The starting design is an antibody Fv modelled against a GIY-YIG domain-containing protein from the Patescibacteria group.

Target: MKNGGKFYLYIACCKDGSLYTGITNDLVKREKQHNEGIGSKYTASRRPIKLVYNEIYPTRSAASKREAQIKGWVRTKKEKLIKGTLFKND

Starting design: VH: EVQLVQSGAEVKKPGSSVKVSCKASGGSFRDSIFSWVRQAPGQGLEWMGGIVLKYDRTNYAQKFQGRVTITADESTSTAYMELSSLRSEDTAVYYCARGSGYITNGIDSWGQGTLVTVSS VL: NFMLTQPHSVSESPGKTVTISCTRSSGSVLFADYYWYQQRPGSAPTTVIYRDKYRPSGVPDRFSGSIDSSSNSASLTISGLKTEDEADYYCQSSGGNSRYLVFGGGTKLTVL

This is the structural model for those sequences.
């Protein structure tokens, strides 16, 4: 089934500097939902938010697995990922 | 709407350097990714490198590594590309190109192009 | 690293439909986004498709984009061809977790 064909793992930076990790099949629509206050309870109280990172996966399951992995990381590891300085040994 | 205005055409001798400017207006400069893309006469588009302003991260195509420097000045909303050790095959139109935000892996705005002619 | 291969030229009559292919040499087309740029002679490129299938404001709905995993390609389709569509068309993707951009070689569209 061609369900848009792609899923995105993303990281959002909230107004207070906190990071929110999620998945979507449409990055532009999802950023708008968060900023309209209908994205999540966490981001609604921390608007505006900006998506600052994404990864592309062919399935929702793959994106969800990566989401779960990243949610378990300490902030400095997430920041290295966003900045592009995270290597396999980190 | 984002507009990108580049510096004027240049004629250079082999072995010299050129620095092309790209002034952006509209949108958020800090949230931009700027790429430099060149096009030799009758040829296709060739990515040279880019800069992610928020993180001050630069990346260069291997072909240009060591000869190209990409910088930006947030106070003037201007991106720069400098290409050194010029050769005749560097004769091309040089485009600055902008992607909005860090979730865009492509280009939404193009400068008008800057012709650089390298001749002996 | 990968390449994007486009046909060198295509031609078609006004009112007809043309499809320009963009074949990825390695890795699945599904792990990246695809962009399409139109360049008329003497002009800077303009974006006609972003993220595989979306049109910027002002681009007619007769321009569409798609992805085909079986051929490992992206495609630009232009229906209802007009003489003003005569231009060079470039596909583009990114690699290295958005660290670099890769352009296809370009396709010259002639509208006869």
């Amino acid at each position: 089934m061609k369900n848009g064909g792609k899923f995105y793992l993303y990281i959002a930076c909230c107004k207070d500097g906190s990071l929110y990790t999620g998945i979507t099949n449409d990055l532009v629509k999802r950023e708008k939902q968060h900023n309209e206050g209908i994205g999540s309870k966490y981001t609604a109280s921390r608007r505006p938010i900006k998506l600052v990172y994404n990864e592309i996966y062919p399935t929702r399951s793959a994106a969800s697995k990566r989401e779960a992995q990243i949610k378990g990381w300490v902030r400095t590891k997430k920041e290295k990922l966003i900045k592009g300085t995270l290597f396999k040994n980190d | 709407e984002v507009q990108l205005v580049q510096s004027g055409a240049e004629v250079k001798k082999p072995g010299s350097s050129v620095k092309v400017s790209c002034k952006a207006s509209g949108g958020s400069f800090r949230d931009s990714i700027f790429s430099w893309v060149r096009q030799a006469p009758g040829q296709g588009l060739e990515w040279m490198g880019g800069i992610v302003l928020k993180y001050d991260r630069t990346n260069y195509a291997q072909k240009f590594q060591g000869r190209v420097t990409i910088t930006a000045d947030e106070s003037t909303s201007t991106a720069y590309m400098e290409l050194s050790s010029l050769r005749s095959e560097d004769t091309a139109v040089y485009y600055c190109a902008r992607g909005s935000g860090y979730i865009t892996n492509g280009i939404d705005s193009w400068g008008q192009g800057t012709l650089v002619t390298v001749s002996s | 690293n990968f390449m994007l291969t486009q046909p060198h030229s295509v031609s078609e009559s006004p009112g007809k439909t043309v499809t320009i292919s963009c074949t990825r040499s390695s890795g699945s087309v599904l792990f990246a986004d695809y962009y399409w740029y139109q360049q008329r002679p003497g002009s800077a490129p303009t974006t006609v498709i972003y993220r595989d299938k979306y049109r910027p404001s002002g681009v007619p709905d007769r321009f569409s984009g798609s992805i085909d995993s079986s051929s490992n390609s992206a495609s630009l389709t232009i229906s209802g061809l007009k003489t003003e569509d005569e231009a060079d068309y470039y596909c583009q993707s990114s690699g290295g977790n958005s660290r670099y951009l890769v352009f296809g070689g370009g396709t010259k569209l002639t509208v006869l």

Residues are numbered sequentially along each chain, not by an antibody scheme. Every structure and binding outcome here comes from computed complexes rather than measurement.

In CDR-L1, light Leu30 and Phe31 rest on target Pro58, and light Ala32 makes a backbone hydrogen bond to target Lys6. Light Asp33 and Asp52 both form salt bridges with that lysine, and light Asp33 also hydrogen-bonds to target Tyr8 and touches target Ile56. Light Asn97 hydrogen-bonds to target Tyr53, and light Arg99 to the backbone of target Gly84.

Heavy Asp31 pairs with target Lys50. Heavy Tyr55 lies against target Ile82 and Lys83, with heavy Arg57 bonding to the latter's backbone. In CDR-H3, heavy Tyr102 and Ile103 meet a target strand at Val52 and Leu51, respectively.

Each variant is compared with the parent, the best design so far.

## Variant 1

Problem: Is the variant with heavy Asp31 to Gln and heavy Ile103 to Tyr predicted to bind worse?

Solution: Yes, worse. It cannot be placed reliably on the target. Gln lacks the charge that paired with target Lys50, and Tyr may crowd target Leu51, so either edit could be responsible.

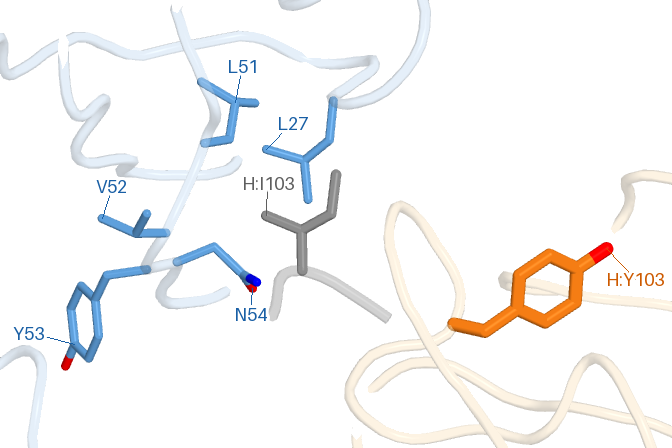
Heavy Ile103 to Tyr is overlaid on the parent's pose, with the old side chain gray, the new one orange, and target Leu27 and Leu51 through Asn54 blue. In every panel, a dashed line is a polar contact in that particular model; the description keeps to bonds found in a majority of the models.

## Variant 2

Problem: Is heavy Asp31 to Pro with light Asp33 to Ser an upgrade?

Solution: No, a predicted downgrade. The pose becomes uncertain. Removing salt-bridge partners of both target Lys50 and Lys6 is a plausible cause, though the two effects cannot be separated.

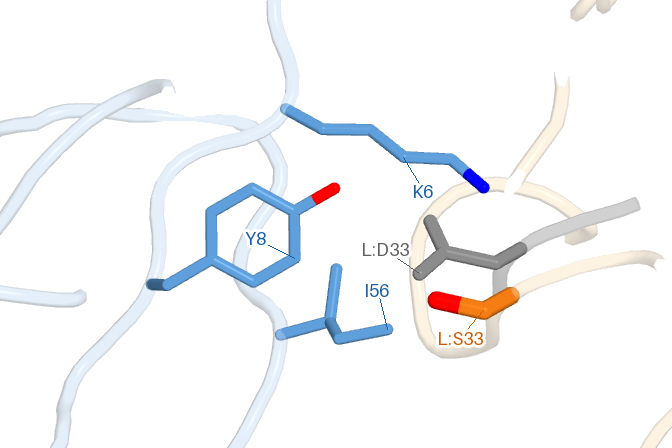
Light Asp33 to Ser is shown with target Lys6, Tyr8 and Ile56.

## Variant 3

Problem: Would heavy Tyr55 to Phe with light Ala32 to Pro be considered affinity-maturing?

Solution: No, it sharply erodes predicted affinity. No dependable pose emerges. Phe drops a hydroxyl from the ring beside target Ile82 and Lys83, while Pro constrains the backbone that bonded to target Lys6. Either might matter.

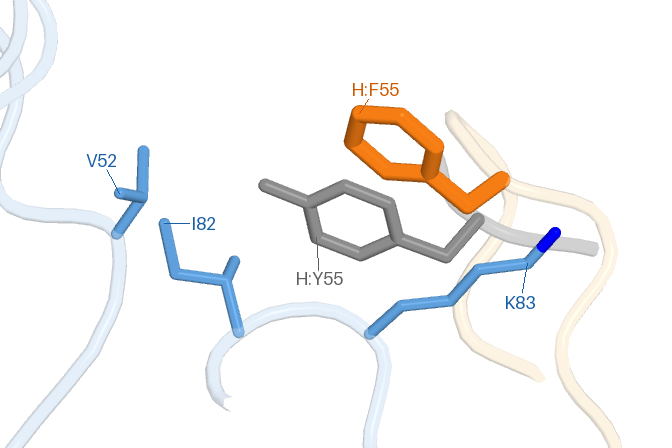
Heavy Tyr55 to Phe is overlaid on the parent's pose beside target Val52, Ile82 and Lys83.

## Variant 4

Problem: Is the light Tyr34 to Arg variant expected to bind worse?

Solution: No, about equally, so the parent stays. Both side chains only graze target Lys6. New packing on target Val28, Tyr53 and Ile82 may offset the CDR-L1 packing lost at target Ile56 and Pro58.

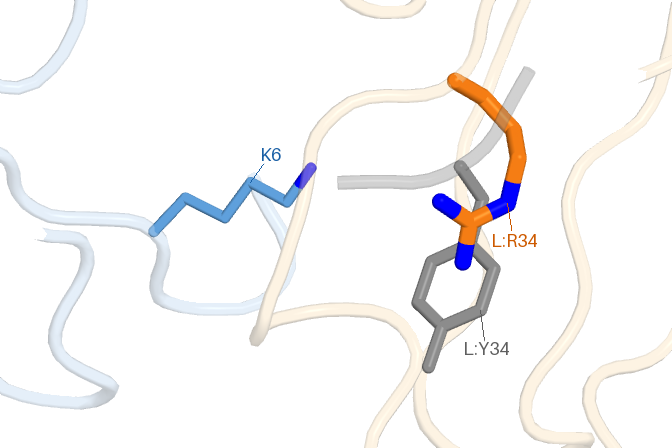
Light Tyr34 to Arg is shown with target Lys6.

## Variant 5

Problem: Is light Phe31 to Glu an upgrade?

Solution: Yes, a predicted upgrade, and it becomes the parent. The ring lay on target Pro58, whereas Glu only brushes target Ile56. Elsewhere, light Tyr54 gains packing on target Val28. An acid may suit this lysine-rich target, but the contacts do not clearly explain the gain.

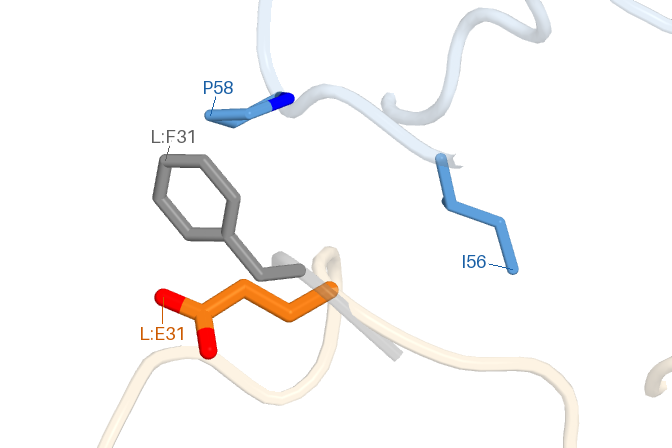
Light Phe31 to Glu is shown with target Ile56 and Pro58.

## Variant 6

Problem: Would light Leu30 to Val with light Glu31 to Pro count as affinity-maturing?

Solution: No, predicted affinity falls steeply. The model finds no convincing placement. Val may be too short to span target Lys6 and Pro58 as Leu did, and Pro may distort the loop near target Ile56.

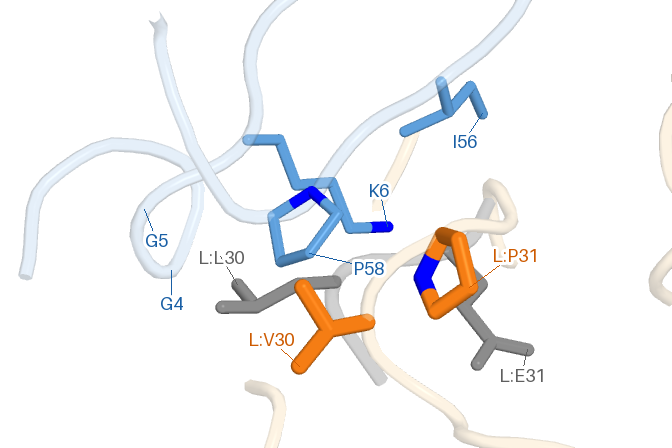
Light Leu30 to Val and Glu31 to Pro appear with target Gly5, Lys6, Ile56 and Pro58.

## Variant 7

Problem: Is the variant with light Glu31 to Leu and light Asp33 to Gln predicted to bind worse?

Solution: Yes, far worse. Its pose is unresolved. CDR-L1 loses two acids, one that merely skimmed target Ile56 and one that engaged target Lys6 and Tyr8. The lost charge is a likely contributor.

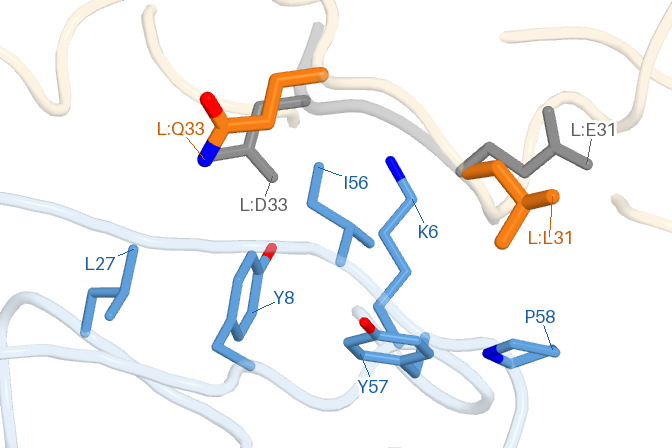
Light Glu31 to Leu and Asp33 to Gln appear with target Lys6, Tyr8, Ile56 and Pro58.

## Variant 8

Problem: Is heavy Gly101 to Gln an upgrade?

Solution: No, more of a predicted sidegrade, and it is not kept. Gly had no consistent contact, and Gln just reaches target Val52. There seems to be room here, but little for Gln to grip.

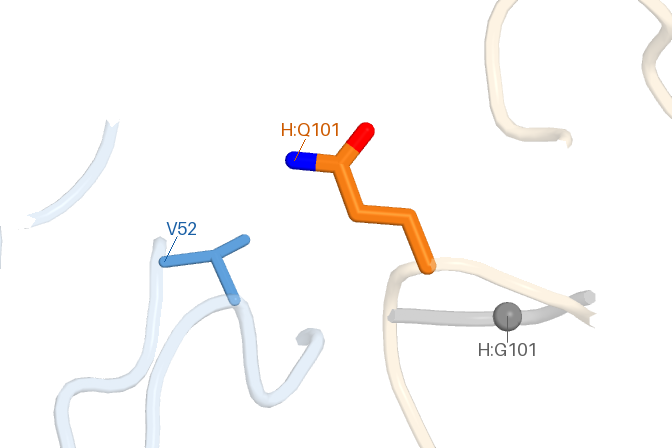
Heavy Gly101 to Gln appears beside target Val52, with the parent overlaid on the new pose.

## Variant 9

Problem: Would light Asp33 to Gln with light Tyr34 to Glu be considered affinity-maturing?

Solution: No, it greatly erodes predicted affinity. The complex is too uncertain to show new contacts. The edits move an acid from a position that bridged to target Lys6 to one that hardly reached it, suggesting that the charge needs precise placement.

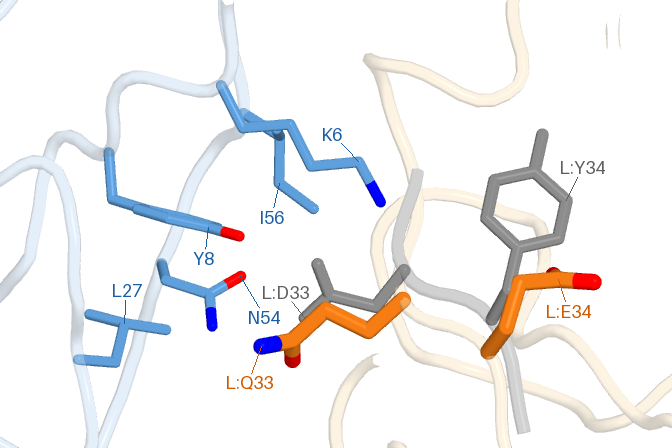
Light Asp33 to Gln and Tyr34 to Glu appear with target Lys6, Tyr8, Leu27, Asn54 and Ile56.

## Variant 10

Problem: Is the light Tyr34 to Val variant expected to bind worse?

Solution: Yes, worse. The faint touch on target Lys6 disappears, and light Leu30 leaves target Pro58. Since Arg was tolerated here, short, branched Val may support the loop less well than a long side chain.

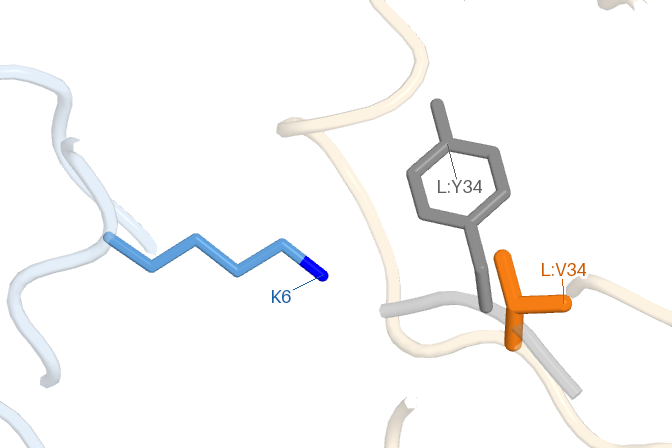
Light Tyr34 to Val is shown with target Lys6.

## Variant 11

Problem: Is heavy Ile103 to Leu with light Leu30 to Gln an upgrade?

Solution: No, a predicted sidegrade, so neither edit is kept. Heavy Leu103 settles on target Leu27 and Leu51, where the parent's Ile only skimmed the strand. Light Gln30 stays on target Pro58 and trades packing on target Lys6 for a hydrogen bond to the backbone of target Gly5. Light Glu31 also reaches target Pro58, but packing lost at target Tyr8 and Val28 may cancel these gains.

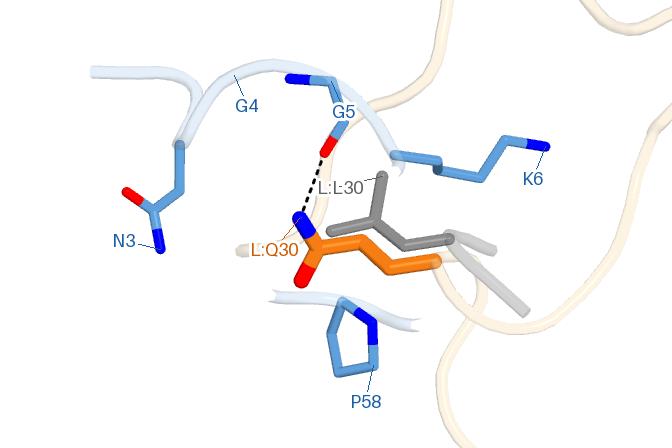
Light Leu30 to Gln is shown with target Asn3 through Lys6 and Pro58.

## Variant 12

Problem: Would light Asp33 to Met be an affinity-maturing edit?

Solution: No, it erodes predicted affinity. Met fits against target Tyr8, Leu27 and Ile56 but gives up the salt bridge to target Lys6 and the hydrogen bond to target Tyr8. Light Arg99 also leaves target Phe87. Hydrophobic packing apparently cannot replace the carboxylate's polar bonds.

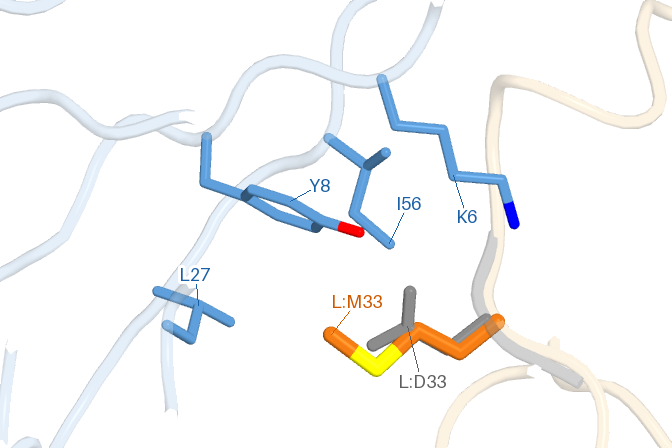
Light Asp33 to Met is shown with target Lys6, Tyr8, Leu27 and Ile56.

## Variant 13

Problem: Is the variant with heavy Thr104 to Leu and light Ala32 to Gly predicted to bind worse?

Solution: No, better, and both edits join light Glu31 in the parent. Heavy position 104 has no stable contact before or after, and light Gly32 keeps the backbone bond to target Lys6. Elsewhere, heavy Tyr102 gains a hydrogen bond to target Lys50 and heavy Ile103 packs against target Asn54, while heavy Arg57 loses its bond to target Lys83. The benefit looks indirect, perhaps through loop shape, and cannot be assigned to either edit.

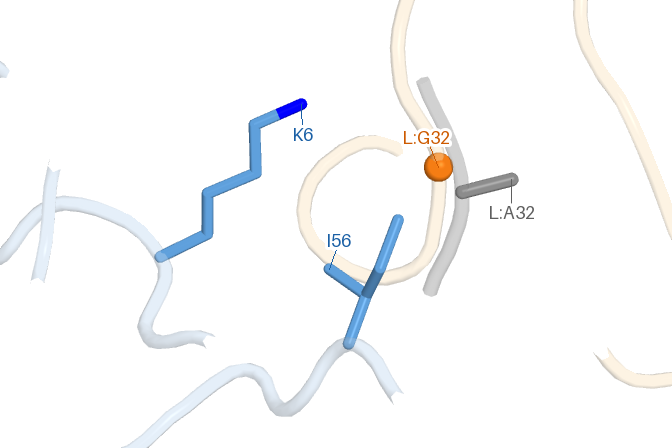
Light Ala32 to Gly is shown with target Lys6 and Ile56.

## Variant 14

Problem: Is light Leu30 to Ile with light Gly32 to Pro an upgrade?

Solution: No, a large predicted downgrade. The backbone bond to target Lys6 survives, but light Ile30 misses target Gly5. Light Asp33 also leaves target Ile56, light Arg51 leaves target Leu27, and heavy Ile103 leaves target Leu51. A stiffer CDR-L1 may disturb the wider fit.

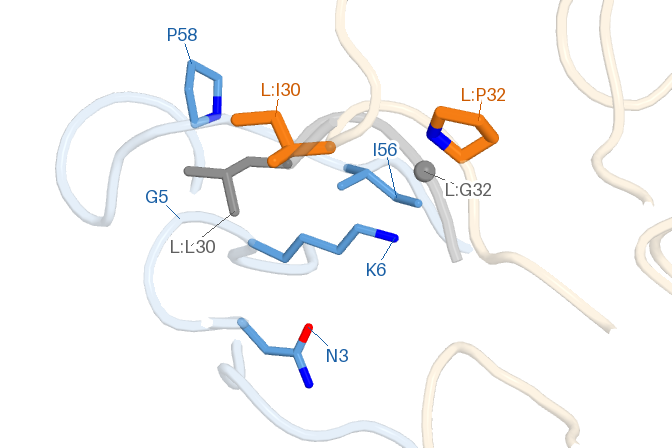
Light Leu30 to Ile and Gly32 to Pro appear with target Gly5, Lys6, Ile56 and Pro58.

## Variant 15

Problem: Would heavy Ile103 to Asn count as affinity-maturing?

Solution: No, it erodes predicted affinity. Ile lay along target Leu51 through Asn54, while Asn makes no lasting contact. Heavy Tyr102 moves from target Lys50 and Val52 to target Leu27 and Val28. A small polar side chain seems unable to hold CDR-H3 on the strand.

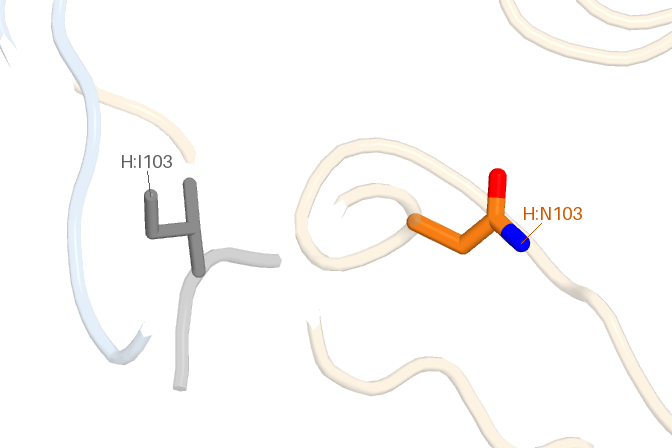
Heavy Ile103 to Asn is shown with the parent overlaid on the new pose.

## Variant 16

Problem: Is the light Gly32 to Phe variant expected to bind worse?

Solution: Yes, far worse. The backbone bond to target Lys6 persists, but the pose shifts. Heavy Tyr102 releases target Lys50 and heavy Ile103 leaves target Asn54, although heavy Arg57 regains its bond to target Lys83. The bulky ring probably does not fit the parent's arrangement.

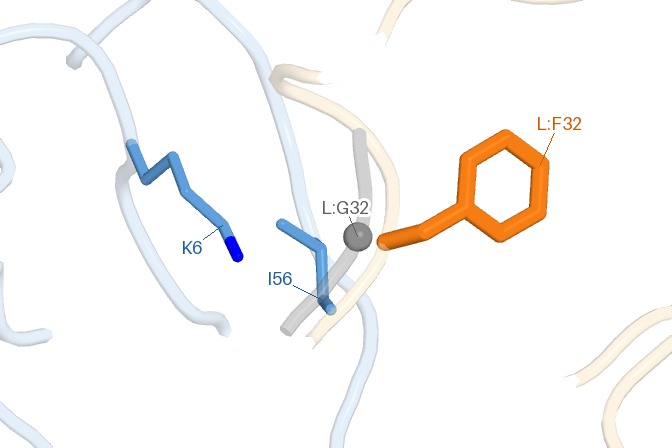
Light Gly32 to Phe is shown with target Lys6 and Ile56.

## Variant 17

Problem: Is heavy Ile103 to Met an upgrade?

Solution: No, a predicted downgrade. Met loses hold of target Leu51 through Asn54, the binder shifts, and heavy Tyr102 again moves to target Leu27 and Val28. Hydrophobicity alone seems insufficient here, and the branched shape of Ile or Leu may matter.

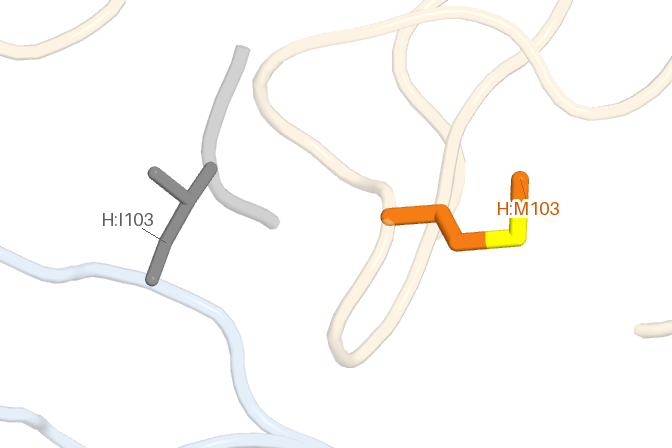
Heavy Ile103 to Met is shown with the parent overlaid on the new pose.

## Variant 18

Problem: Would light Leu30 to Ile be considered affinity-maturing?

Solution: No, it erodes predicted affinity. Ile keeps target Lys6 and Pro58 but loses target Gly5, perhaps because it branches closer to the backbone. Heavy Tyr102 loses its hydrogen bond to target Lys50 and light Asp33 leaves target Ile56, while heavy Arg57 engages target Lys83. The drop is smaller than in variant 14, suggesting that light Pro32 did additional harm there.

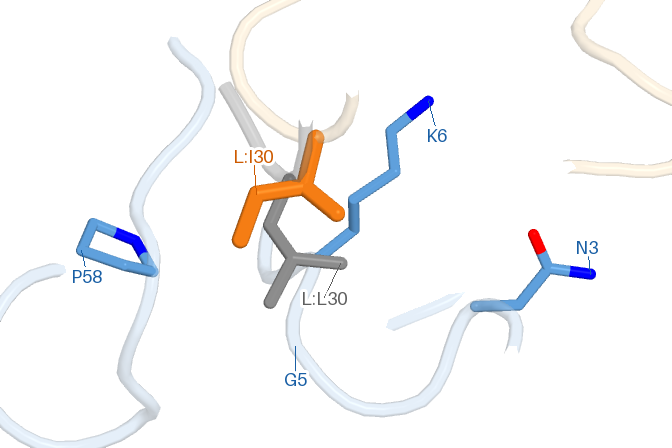
Light Leu30 to Ile is shown with target Asn3, Gly5, Lys6 and Pro58.

## The final design

The best design is variant 13, carrying light Phe31 to Glu, light Ala32 to Gly and heavy Thr104 to Leu. It is predicted to bind far better than the start, with moderate confidence in the modelled interface.

Final design: VH: EVQLVQSGAEVKKPGSSVKVSCKASGGSFRDSIFSWVRQAPGQGLEWMGGIVLKYDRTNYAQKFQGRVTITADESTSTAYMELSSLRSEDTAVYYCARGSGYILNGIDSWGQGTLVTVSS VL: NFMLTQPHSVSESPGKTVTISCTRSSGSVLEGDYYWYQQRPGSAPTTVIYRDKYRPSGVPDRFSGSIDSSSNSASLTISGLKTEDEADYYCQSSGGNSRYLVFGGGTKLTVL

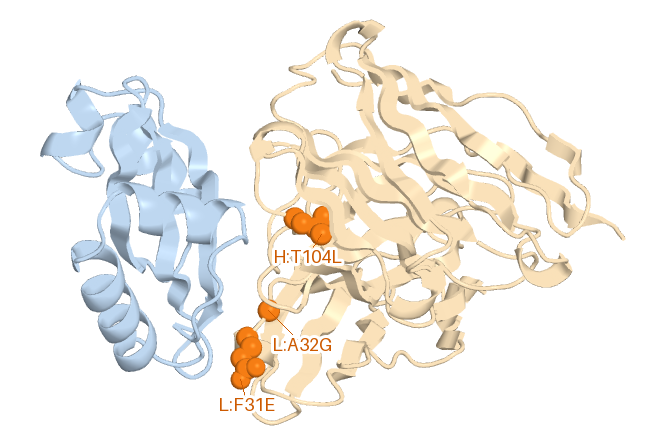
The final complex shows the target in pale blue and the binder in pale orange, with side chains that differ from the start as orange spheres.

The predictions favor a binder that grips two areas. Around target Lys6, they favor acids at light 33 and 52, with light Asp33 also bonding to target Tyr8. Nearby, they prefer Leu at light 30 against target Gly5, Lys6 and Pro58, Glu over Phe at light 31, a tiny residue at light 32, and Tyr or Arg at light 34. Along target Lys50 through Asn54, they favor a branched hydrophobic residue at heavy 103, with heavy Tyr102 and Asp31 engaging target Lys50.

Supporting contacts, never tested alone, come from heavy Tyr55 and Arg57 around target Ile82, light Asn97 at target Tyr53, and light Arg51, Lys53 and Tyr54 at target Asp26 through Val28.

The predictions disfavor removing the charge at light 33, adding bulk at light 32, and placing Ile at light 30, Val at light 34, or Asn or Met at heavy 103. Every variant that introduces proline also fares worse, though always alongside another edit.